Client: My target is a bacterial SpaA isopeptide-forming pilin-related protein: PATQQVGEGVINGDLYLTSASGAIQKGTNTKVTLEPATSYMKAYYAKFGNLDAAKRDPDVQPPVLDPRRATYVREATTDQNGRFDFDHIPNGTYYISSELTWSAQSDGKTITEGGTVTKLVTVSGSQPQKVLLTR

My starting design is a 67-residue minibinder: SREEMLRNKEAALRHRIQLQGAPKADQKELNRLYARLDRLIAAGDERAFQQTYREFLRAAERIRRAQ

Structure prediction before any mutation:
């Protein structure tokens, strides 16, 4: 049976995106995942990890993720300031990923802005890593 | 390169986060410059991006000193 390895790594992160007008959009109360950078997830995130919601083809469904991810994915939820933390992370290379969308006005129409955001990070040692999850 | 532009855009966002207490007019100036950086990345115009990024940094420093 697979269990998550325990390490000394610490990530202190913030989830922020920006609107087309340049305004900051904090990702509050939003799920963030951390998972090892496998070949499979590299291919997945290359395509879906930083995708604007407005550019999504509604006729294309993203692939169903391998359910075995649940054995090694860590989750956190951002607070009201968009902050999230992960700790006890083994040394290694990881994807941090989330999705944040909001409604905005463009030419008198309500549109959806935002989308997925994903970064690759390397965890080594116990010094907290400060990560701004943005694009 | 595109990677360099993305790194500099992220650096610009870090300045904006630190300057959220600045007067609204100053924040609007930084917002406009930031939105222009985004458009220039999409256009692939690295030369204009770097010029705008320098303008952003000068504005951010001026705003920081005024506080």
């Amino acid at each position: 049976p697979a269990t998550q390895q325990v390490g000394e790594g610490v990530i202190n992160g913030d989830l922020y995106l920006t609107s087309a007008s340049g305004a900051i959009q904090k990702g509050t109360n939003t799920k963030v995942t951390l998972e090892p950078a496998t070949s499979y997830m590299k291919a997945y995130y290359a395509k879906f990890g930083n995708l604007d919601a407005a550019k999504r083809d509604p006729d294309v469904q993203p692939p169903v993720l391998d359910p075995r991810r649940a054995t090694y994915v860590r989750e956190a939820t951002t607070d009201q300031n968009g902050r999230f933390d992960f700790d006890h992370i083994p040394n290694g290379t990881y994807y941090i990923s989330s999705e944040l969308t909001w409604s905005a006005q463009s030419d008198g129409k309500t549109i959806t802005e935002g989308g997925t955001v994903t970064k690759l990070v390397t965890v080594s040692g116990s010094q907290p890593q400060k990560v701004l999850l943005t694009r | 390169s595109r990677e360099e532009m993305l790194r500099n855009k992220e650096a610009a966002l870090r300045h904006r986060i630190q300057l959220q207490g600045a007067p609204k007019a100053d924040q609007k100036e930084l917002n406009r410059l930031y939105a222009r950086l985004d458009r220039l990345i999409a256009a692939g115009d690295e030369r204009a991006f770097q010029q705008t990024y320098r303008e952003f940094l000068r504005a951010a420093e001026r705003i920081r000193r005024a506080q």

Where do they meet?

Consultant: The site spans target strand residues including Tyr16, Thr18, Gly22, Ile24, Lys119 and Leu132, with Ala20, Ser21, Thr134 and Arg135 in loops. The binder's first helix supplies most of the interface, and its second lies by target Thr18 and Gly22. Every structure here, and every gain, loss or unchanged result, is computed rather than measured. Each mutant is made from and compared with the template, the best design so far.

Client: What does E10N+A35R do?

Consultant: In helix 1, Glu10 forms a salt bridge with target Lys119 and rests on Thr134. In helix 2, Ala35 grazes target Ala20, Ser21 and Gly22. The mutant is predicted to bind far worse, with no reliable placement. Losing the salt bridge is a plausible cause, though the bulky arginine could contribute.

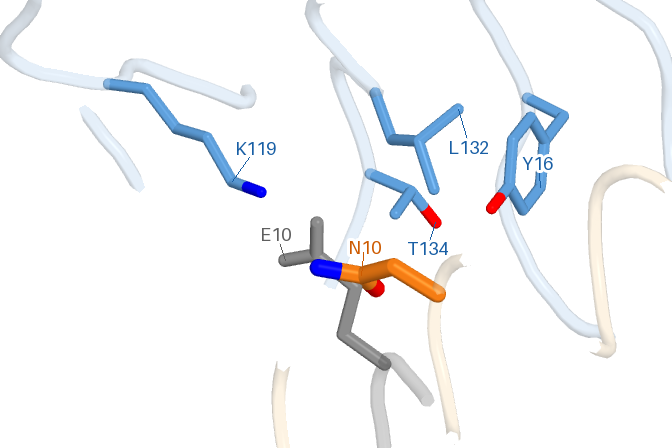
E10N is shown with the old side chain gray, the new one orange, and target Tyr16, Lys119, Leu132 and Thr134 blue. In every panel, a dashed line is a polar contact in that particular model; only those that persist from model to model count as bonds in the text.

Client: And R14L+Q20I?

Consultant: Arg14 in helix 1 lies against target Leu132, while the binder's loop residue Gln20 skims target Tyr16 and Ile24. Predicted binding is far worse, and the arrangement is too uncertain to show which mutation is responsible.

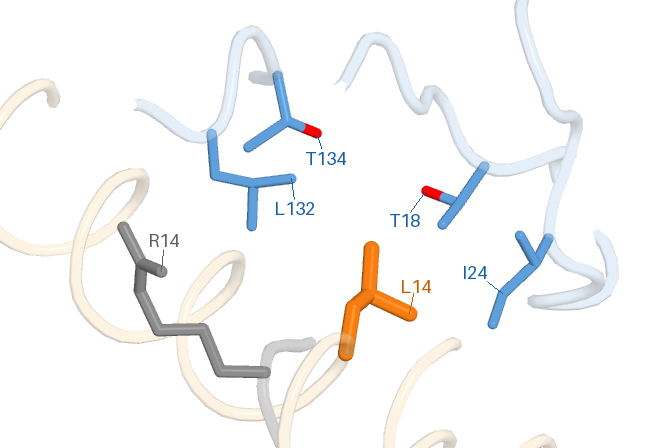
R14L is overlaid on the template's pose beside target Thr18, Ile24, Leu132 and Thr134.

Client: What about A35F?

Consultant: Binder Ala35 only just reaches target Ala20, Ser21 and Gly22. This mutant is predicted to bind about as well, so the template stays. Phenylalanine leans on target Ser21, a small polar residue that probably offers a ring little to bury.

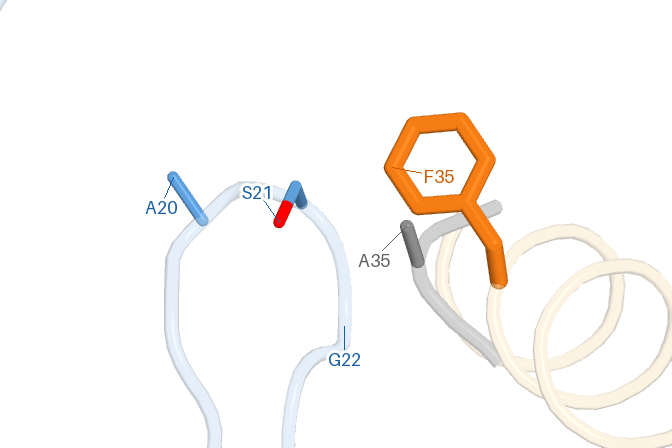
A35F appears with target Ala20, Ser21 and Gly22.

Client: How does K9Q fare?

Consultant: Lys9 in helix 1 brushes target Arg135. The mutant is predicted to bind far worse and has no dependable docking. So faint a contact does not explain the loss.

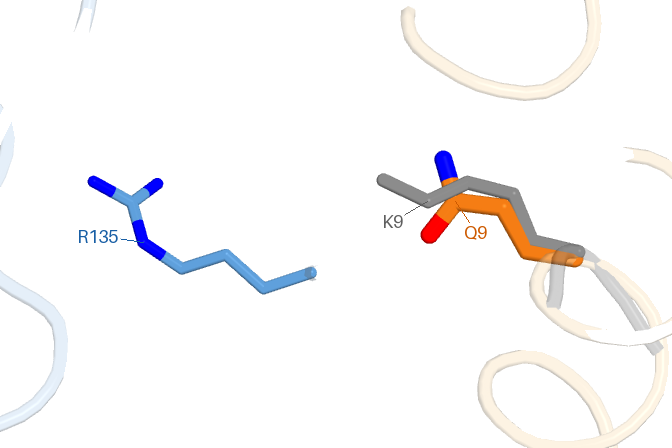
K9Q is overlaid on the template's pose near target Arg135.

Client: What happens with Y34S?

Consultant: Tyr34 in helix 2 rests on target Thr18. The mutant is predicted to bind better and becomes the template. Ser34 hardly reaches target Gly22, but binder Asn31 gains contact with target Ala23. Removing the large ring may let helix 2 settle more comfortably.

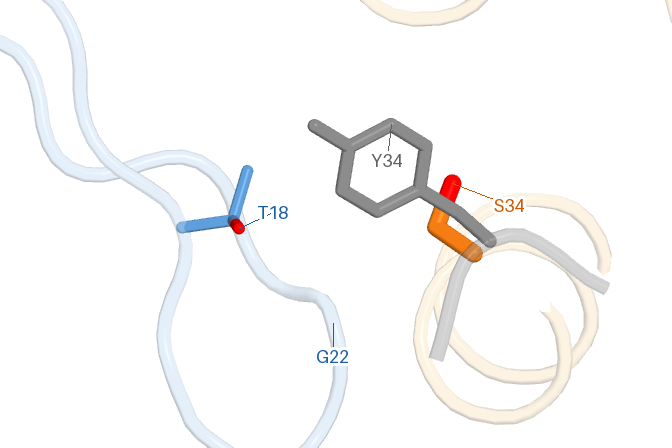
Y34S appears with target Thr18 and Gly22.

Client: And L13Q+N31Q?

Consultant: Leu13 in helix 1 nestles among target Ile24, Leu132 and Thr134, and Asn31 in helix 2 meets target Gly22 and Ala23. The pair is predicted to bind far worse, without a trustworthy placement. A polar amide probably suits the greasy patch poorly, though lengthening residue 31 could also hurt.

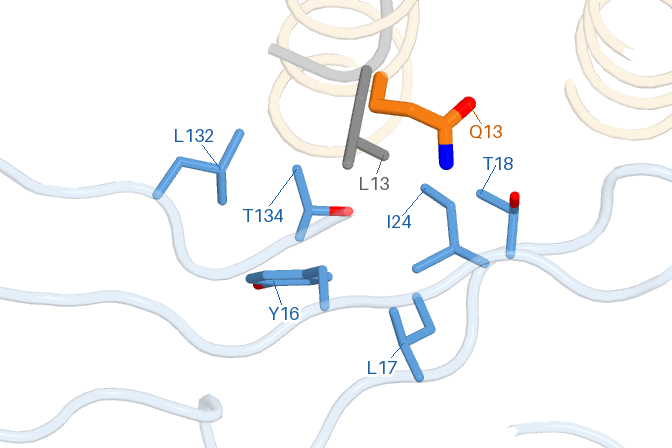
L13Q is overlaid on the template's pose among target residues including Ile24, Leu132 and Thr134.

Client: What about N31A+A60V?

Consultant: Binder Asn31 touches target Gly22 and Ala23, while Ala60 in helix 3 has no lasting target contact. This mutant is predicted to bind better, and both mutations enter the template. Ala31 sits on target Gly22, and Val60 stays off the interface. A methyl group plausibly fits well against glycine's exposed backbone, but the mutations' effects cannot be separated.

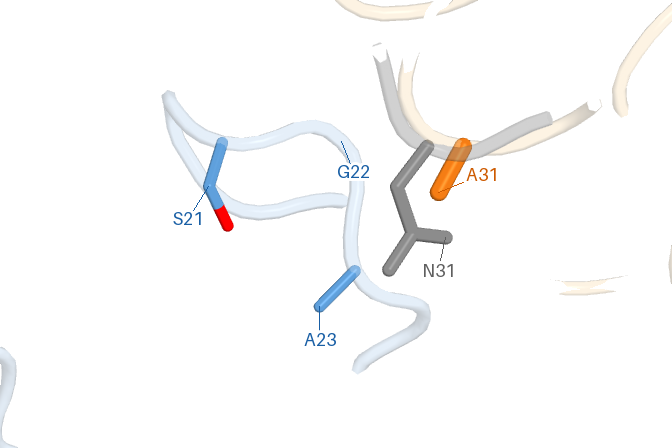
N31A appears with target Ser21, Gly22 and Ala23.

Client: What does I17K do?

Consultant: Ile17 in helix 1 presses against target Tyr16 and Leu132. Binding is predicted to be far worse, and no convincing complex emerges. Those aromatic and aliphatic neighbors likely favor a compact hydrocarbon over a charge that needs water.

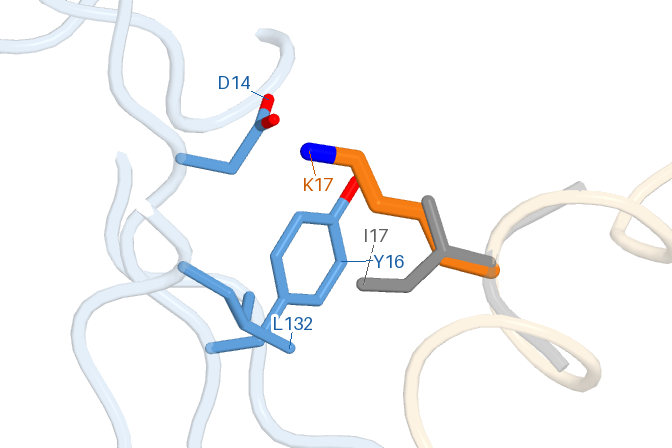
I17K is overlaid on the template's pose near target Asp14, Tyr16 and Leu132.

Client: And A31D?

Consultant: Binder Ala31 sits on target Gly22. The mutant is predicted to bind far worse, with its position unresolved. Aspartate probably adds bulk and a poorly solvated charge where the helix approaches the target's backbone.

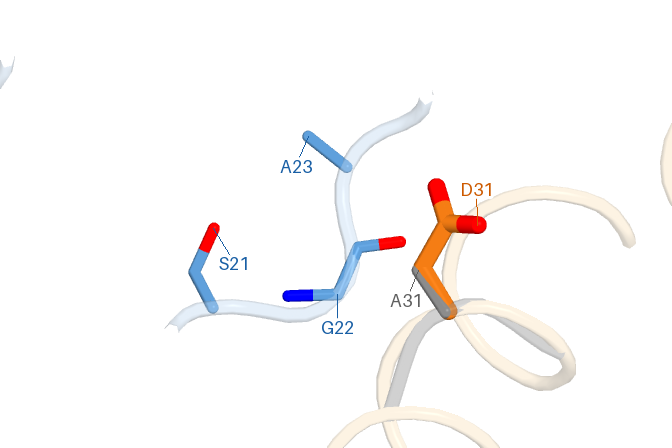
A31D is overlaid on the template's pose beside target Ser21, Gly22 and Ala23.

Client: How does K9F fare?

Consultant: In this template, Lys9 hydrogen-bonds to the backbone of target Arg135. Predicted binding is about the same, so lysine stays. The binder docks differently, with Phe9 against target Leu132 and Thr134. New hydrophobic contact may offset the lost bond in a way glutamine cannot, although the shift clouds the comparison.

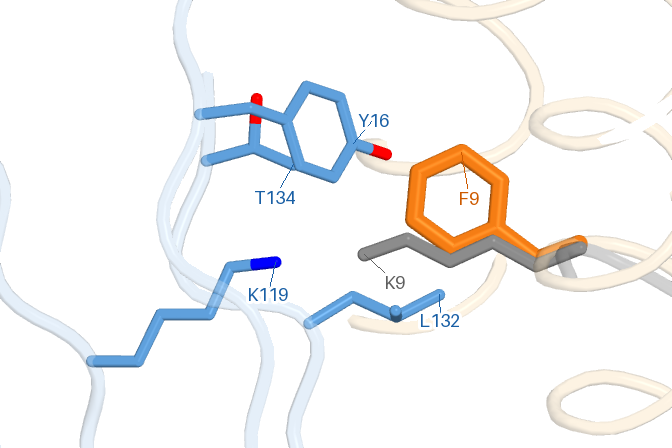
K9F appears with target Tyr16, Lys119, Leu132 and Thr134, with the old binder overlaid on the new pose.

Client: What happens with A11E+D38M?

Consultant: Ala11 in helix 1 makes no persistent target contact, and Asp38 in helix 2 grazes target Thr18. The pair is predicted to bind better and becomes the template. Met38 lies across target Thr18 and Ala20, while Glu11 finds no steady partner. Flexible, nonpolar methionine plausibly covers their methyl groups, though a contribution from Glu11 cannot be excluded.

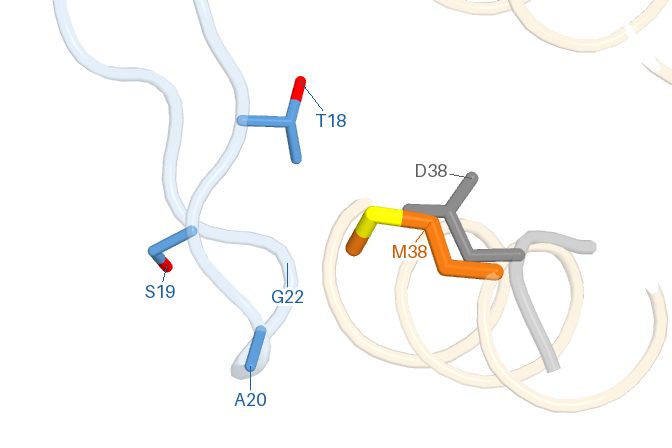
D38M appears with target Thr18, Ser19, Ala20 and Gly22.

Client: And R14M+M38R?

Consultant: Binder Arg14 touches target Leu132 and sits near the likewise positive Lys119. Binder Met38 covers target Thr18 and Ala20. This mutant is predicted to bind worse. Met14 keeps the Leu132 contact, and Arg38 touches target Ala20 and hydrogen-bonds to the backbone of Thr18 and Ser19. However, binder Gln20 loses a hydrogen bond to target Tyr16. The new bonds may not repay that loss and the cost of drawing arginine out of water, but either mutation could be responsible.

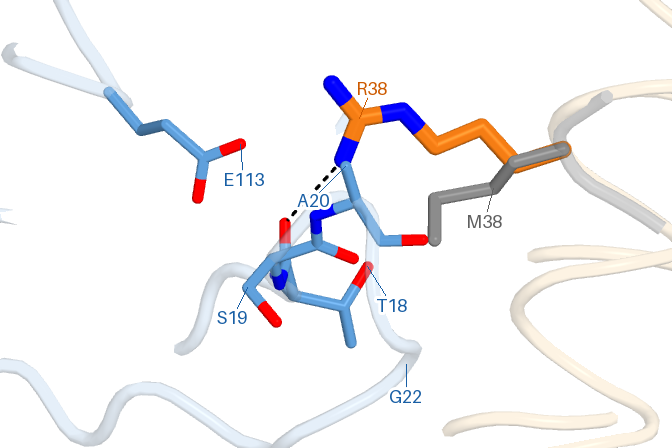
M38R appears with target Thr18, Ser19, Ala20, Gly22 and Glu113.

Client: What about E10F+R16K?

Consultant: Binder Glu10 pairs with target Lys119 and touches Thr134. Arg16, also in helix 1, hydrogen-bonds to the backbone of target Gly22 and lies along Ile24. The mutant is predicted to bind far worse and cannot be placed reliably. As with E10N+A35R, I suspect the missing salt bridge, though neither mutant isolates it.

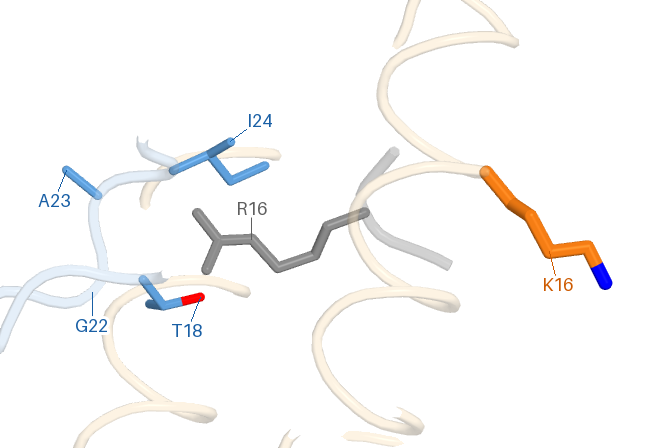
R16K is overlaid on the template's pose near target Thr18, Gly22, Ala23 and Ile24.

Client: What does R16Q do?

Consultant: Binder Arg16 has that bond to target Gly22 and contact with Ile24. Predicted binding is essentially unchanged, and the template keeps arginine. Gln16 preserves both interactions, and binder Gln20 gains contact with target Ile24. This suggests that a suitably placed hydrogen-bond donor matters more here than positive charge.

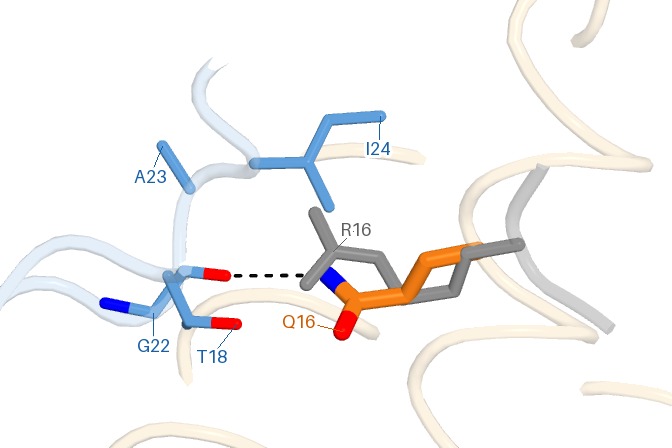
R16Q appears with target Thr18, Gly22, Ala23 and Ile24.

Client: How does R14E+A31G fare?

Consultant: Binder Arg14 rests on target Leu132 near Lys119, and binder Ala31 on target Gly22. The pair is predicted to bind worse. Glu14 still touches Leu132, but Gly31 only skims target Ser21 and Gly22. Glycine removes a methyl contact and may loosen the helix, so any relief of charge repulsion seems absent or outweighed.

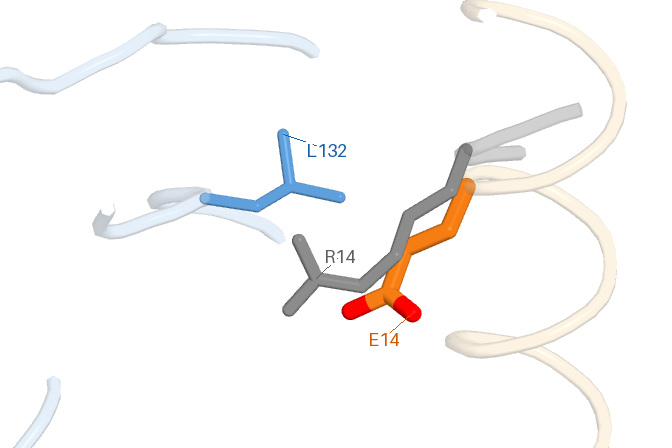
R14E appears with target Leu132.

Client: And A35L+M38Y?

Consultant: In the template, Ala35 touches target Ser21, and Met38 covers target Thr18 and Ala20. The mutant is predicted to bind far worse. Leu35 retains the Ser21 contact. Tyr38 touches and hydrogen-bonds to target Thr18 but leaves Ala20, and binder Ala31 comes off target Gly22. Since position 35 tolerates phenylalanine in an earlier template, the rigid tyrosine is the likelier cause, perhaps propping helix 2 away.

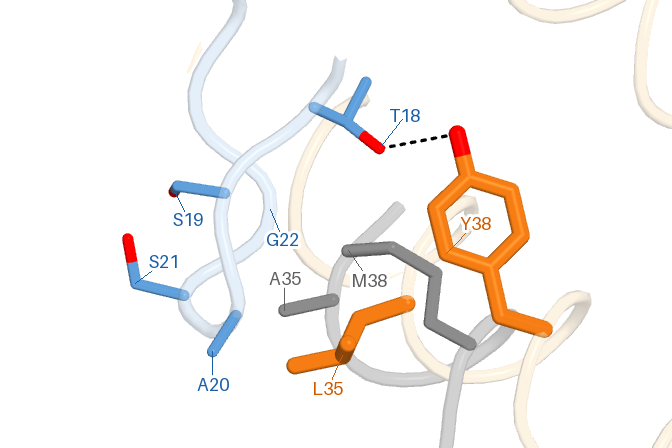
A35L+M38Y appears with target Thr18, Ser19, Ala20, Ser21 and Gly22.

Client: What happens with L13F+R16Y?

Consultant: Binder Leu13 sits among target Ile24, Leu132 and Thr134, while binder Arg16 engages target Gly22 and Ile24. This mutant is predicted to bind worse. The new tyrosine preserves arginine's interactions. Phe13 meets target Tyr16, Thr18 and Thr134, with a backbone hydrogen bond to that Tyr16, but gives up Ile24 and Leu132.

Binder Ile17 and Gln20 pick up target Ile24, whereas binder Glu10 leaves target Thr134 and binder Arg14 leaves target Leu132 and Lys119. The larger rings seem to shift helix 1 into a poorer fit.

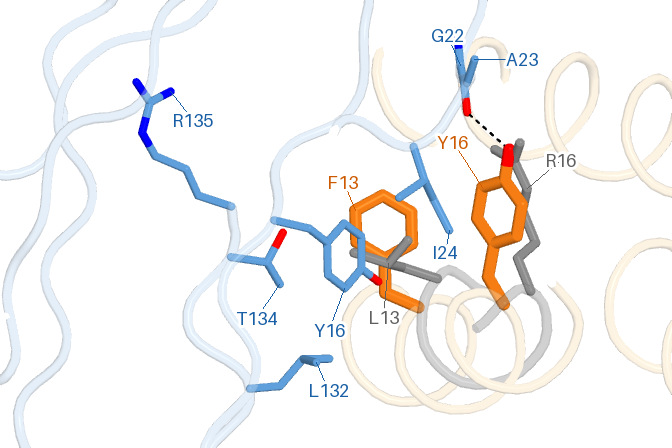
L13F+R16Y appears with target residues including Tyr16, Gly22, Ile24, Leu132 and Thr134.

Client: Which design comes out best overall?

Consultant: The template carrying A11E+N31A+Y34S+D38M+A60V. It is predicted to bind far better than the start, with a confidently modelled interface.

Its sequence is: SREEMLRNKEEALRHRIQLQGAPKADQKELARLSARLMRLIAAGDERAFQQTYREFLRAVERIRRAQ

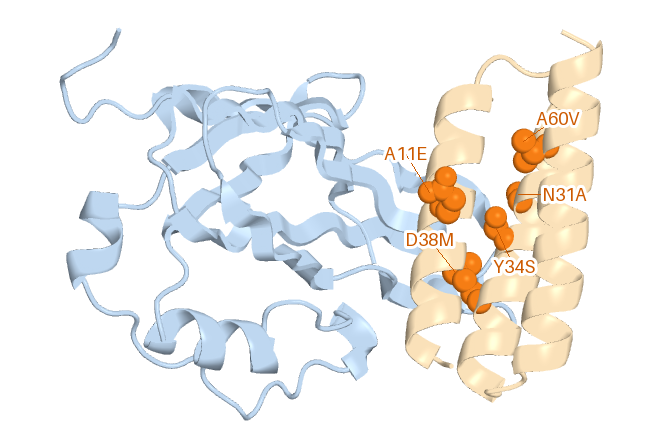
The whole final complex shows the target in pale blue, the binder in pale orange, and side chains that differ from the start as orange spheres.

Client: So what does this target want from a binder?

Consultant: On helix 1, the predictions favor aliphatic Leu13 and Ile17 against the target patch of Tyr16, Ile24 and Leu132. Around them, they favor acidic Glu10 facing target Lys119, and arginine or glutamine at position 16 to bond with the backbone of target Gly22. Binder Arg14 stays on target Leu132 despite the nearby like charge, though its replacements all come paired with other mutations. In the loop, Gln20 adds a hydrogen bond to target Tyr16.

On helix 2, they favor small residues, Ala31 and Ser34, near target Gly22, and flexible, nonpolar Met38 over target Thr18 and Ala20. Alanine suffices at position 35.

They argue against lysine at binder position 17, aspartate at 31 and glutamine at 9. Paired mutations also caution against removing Glu10, making position 13 polar or aromatic, using glycine at 31, and putting arginine or tyrosine at 38. Overall, the predictions favor a close fit over extra hydrogen bonds that disturb it.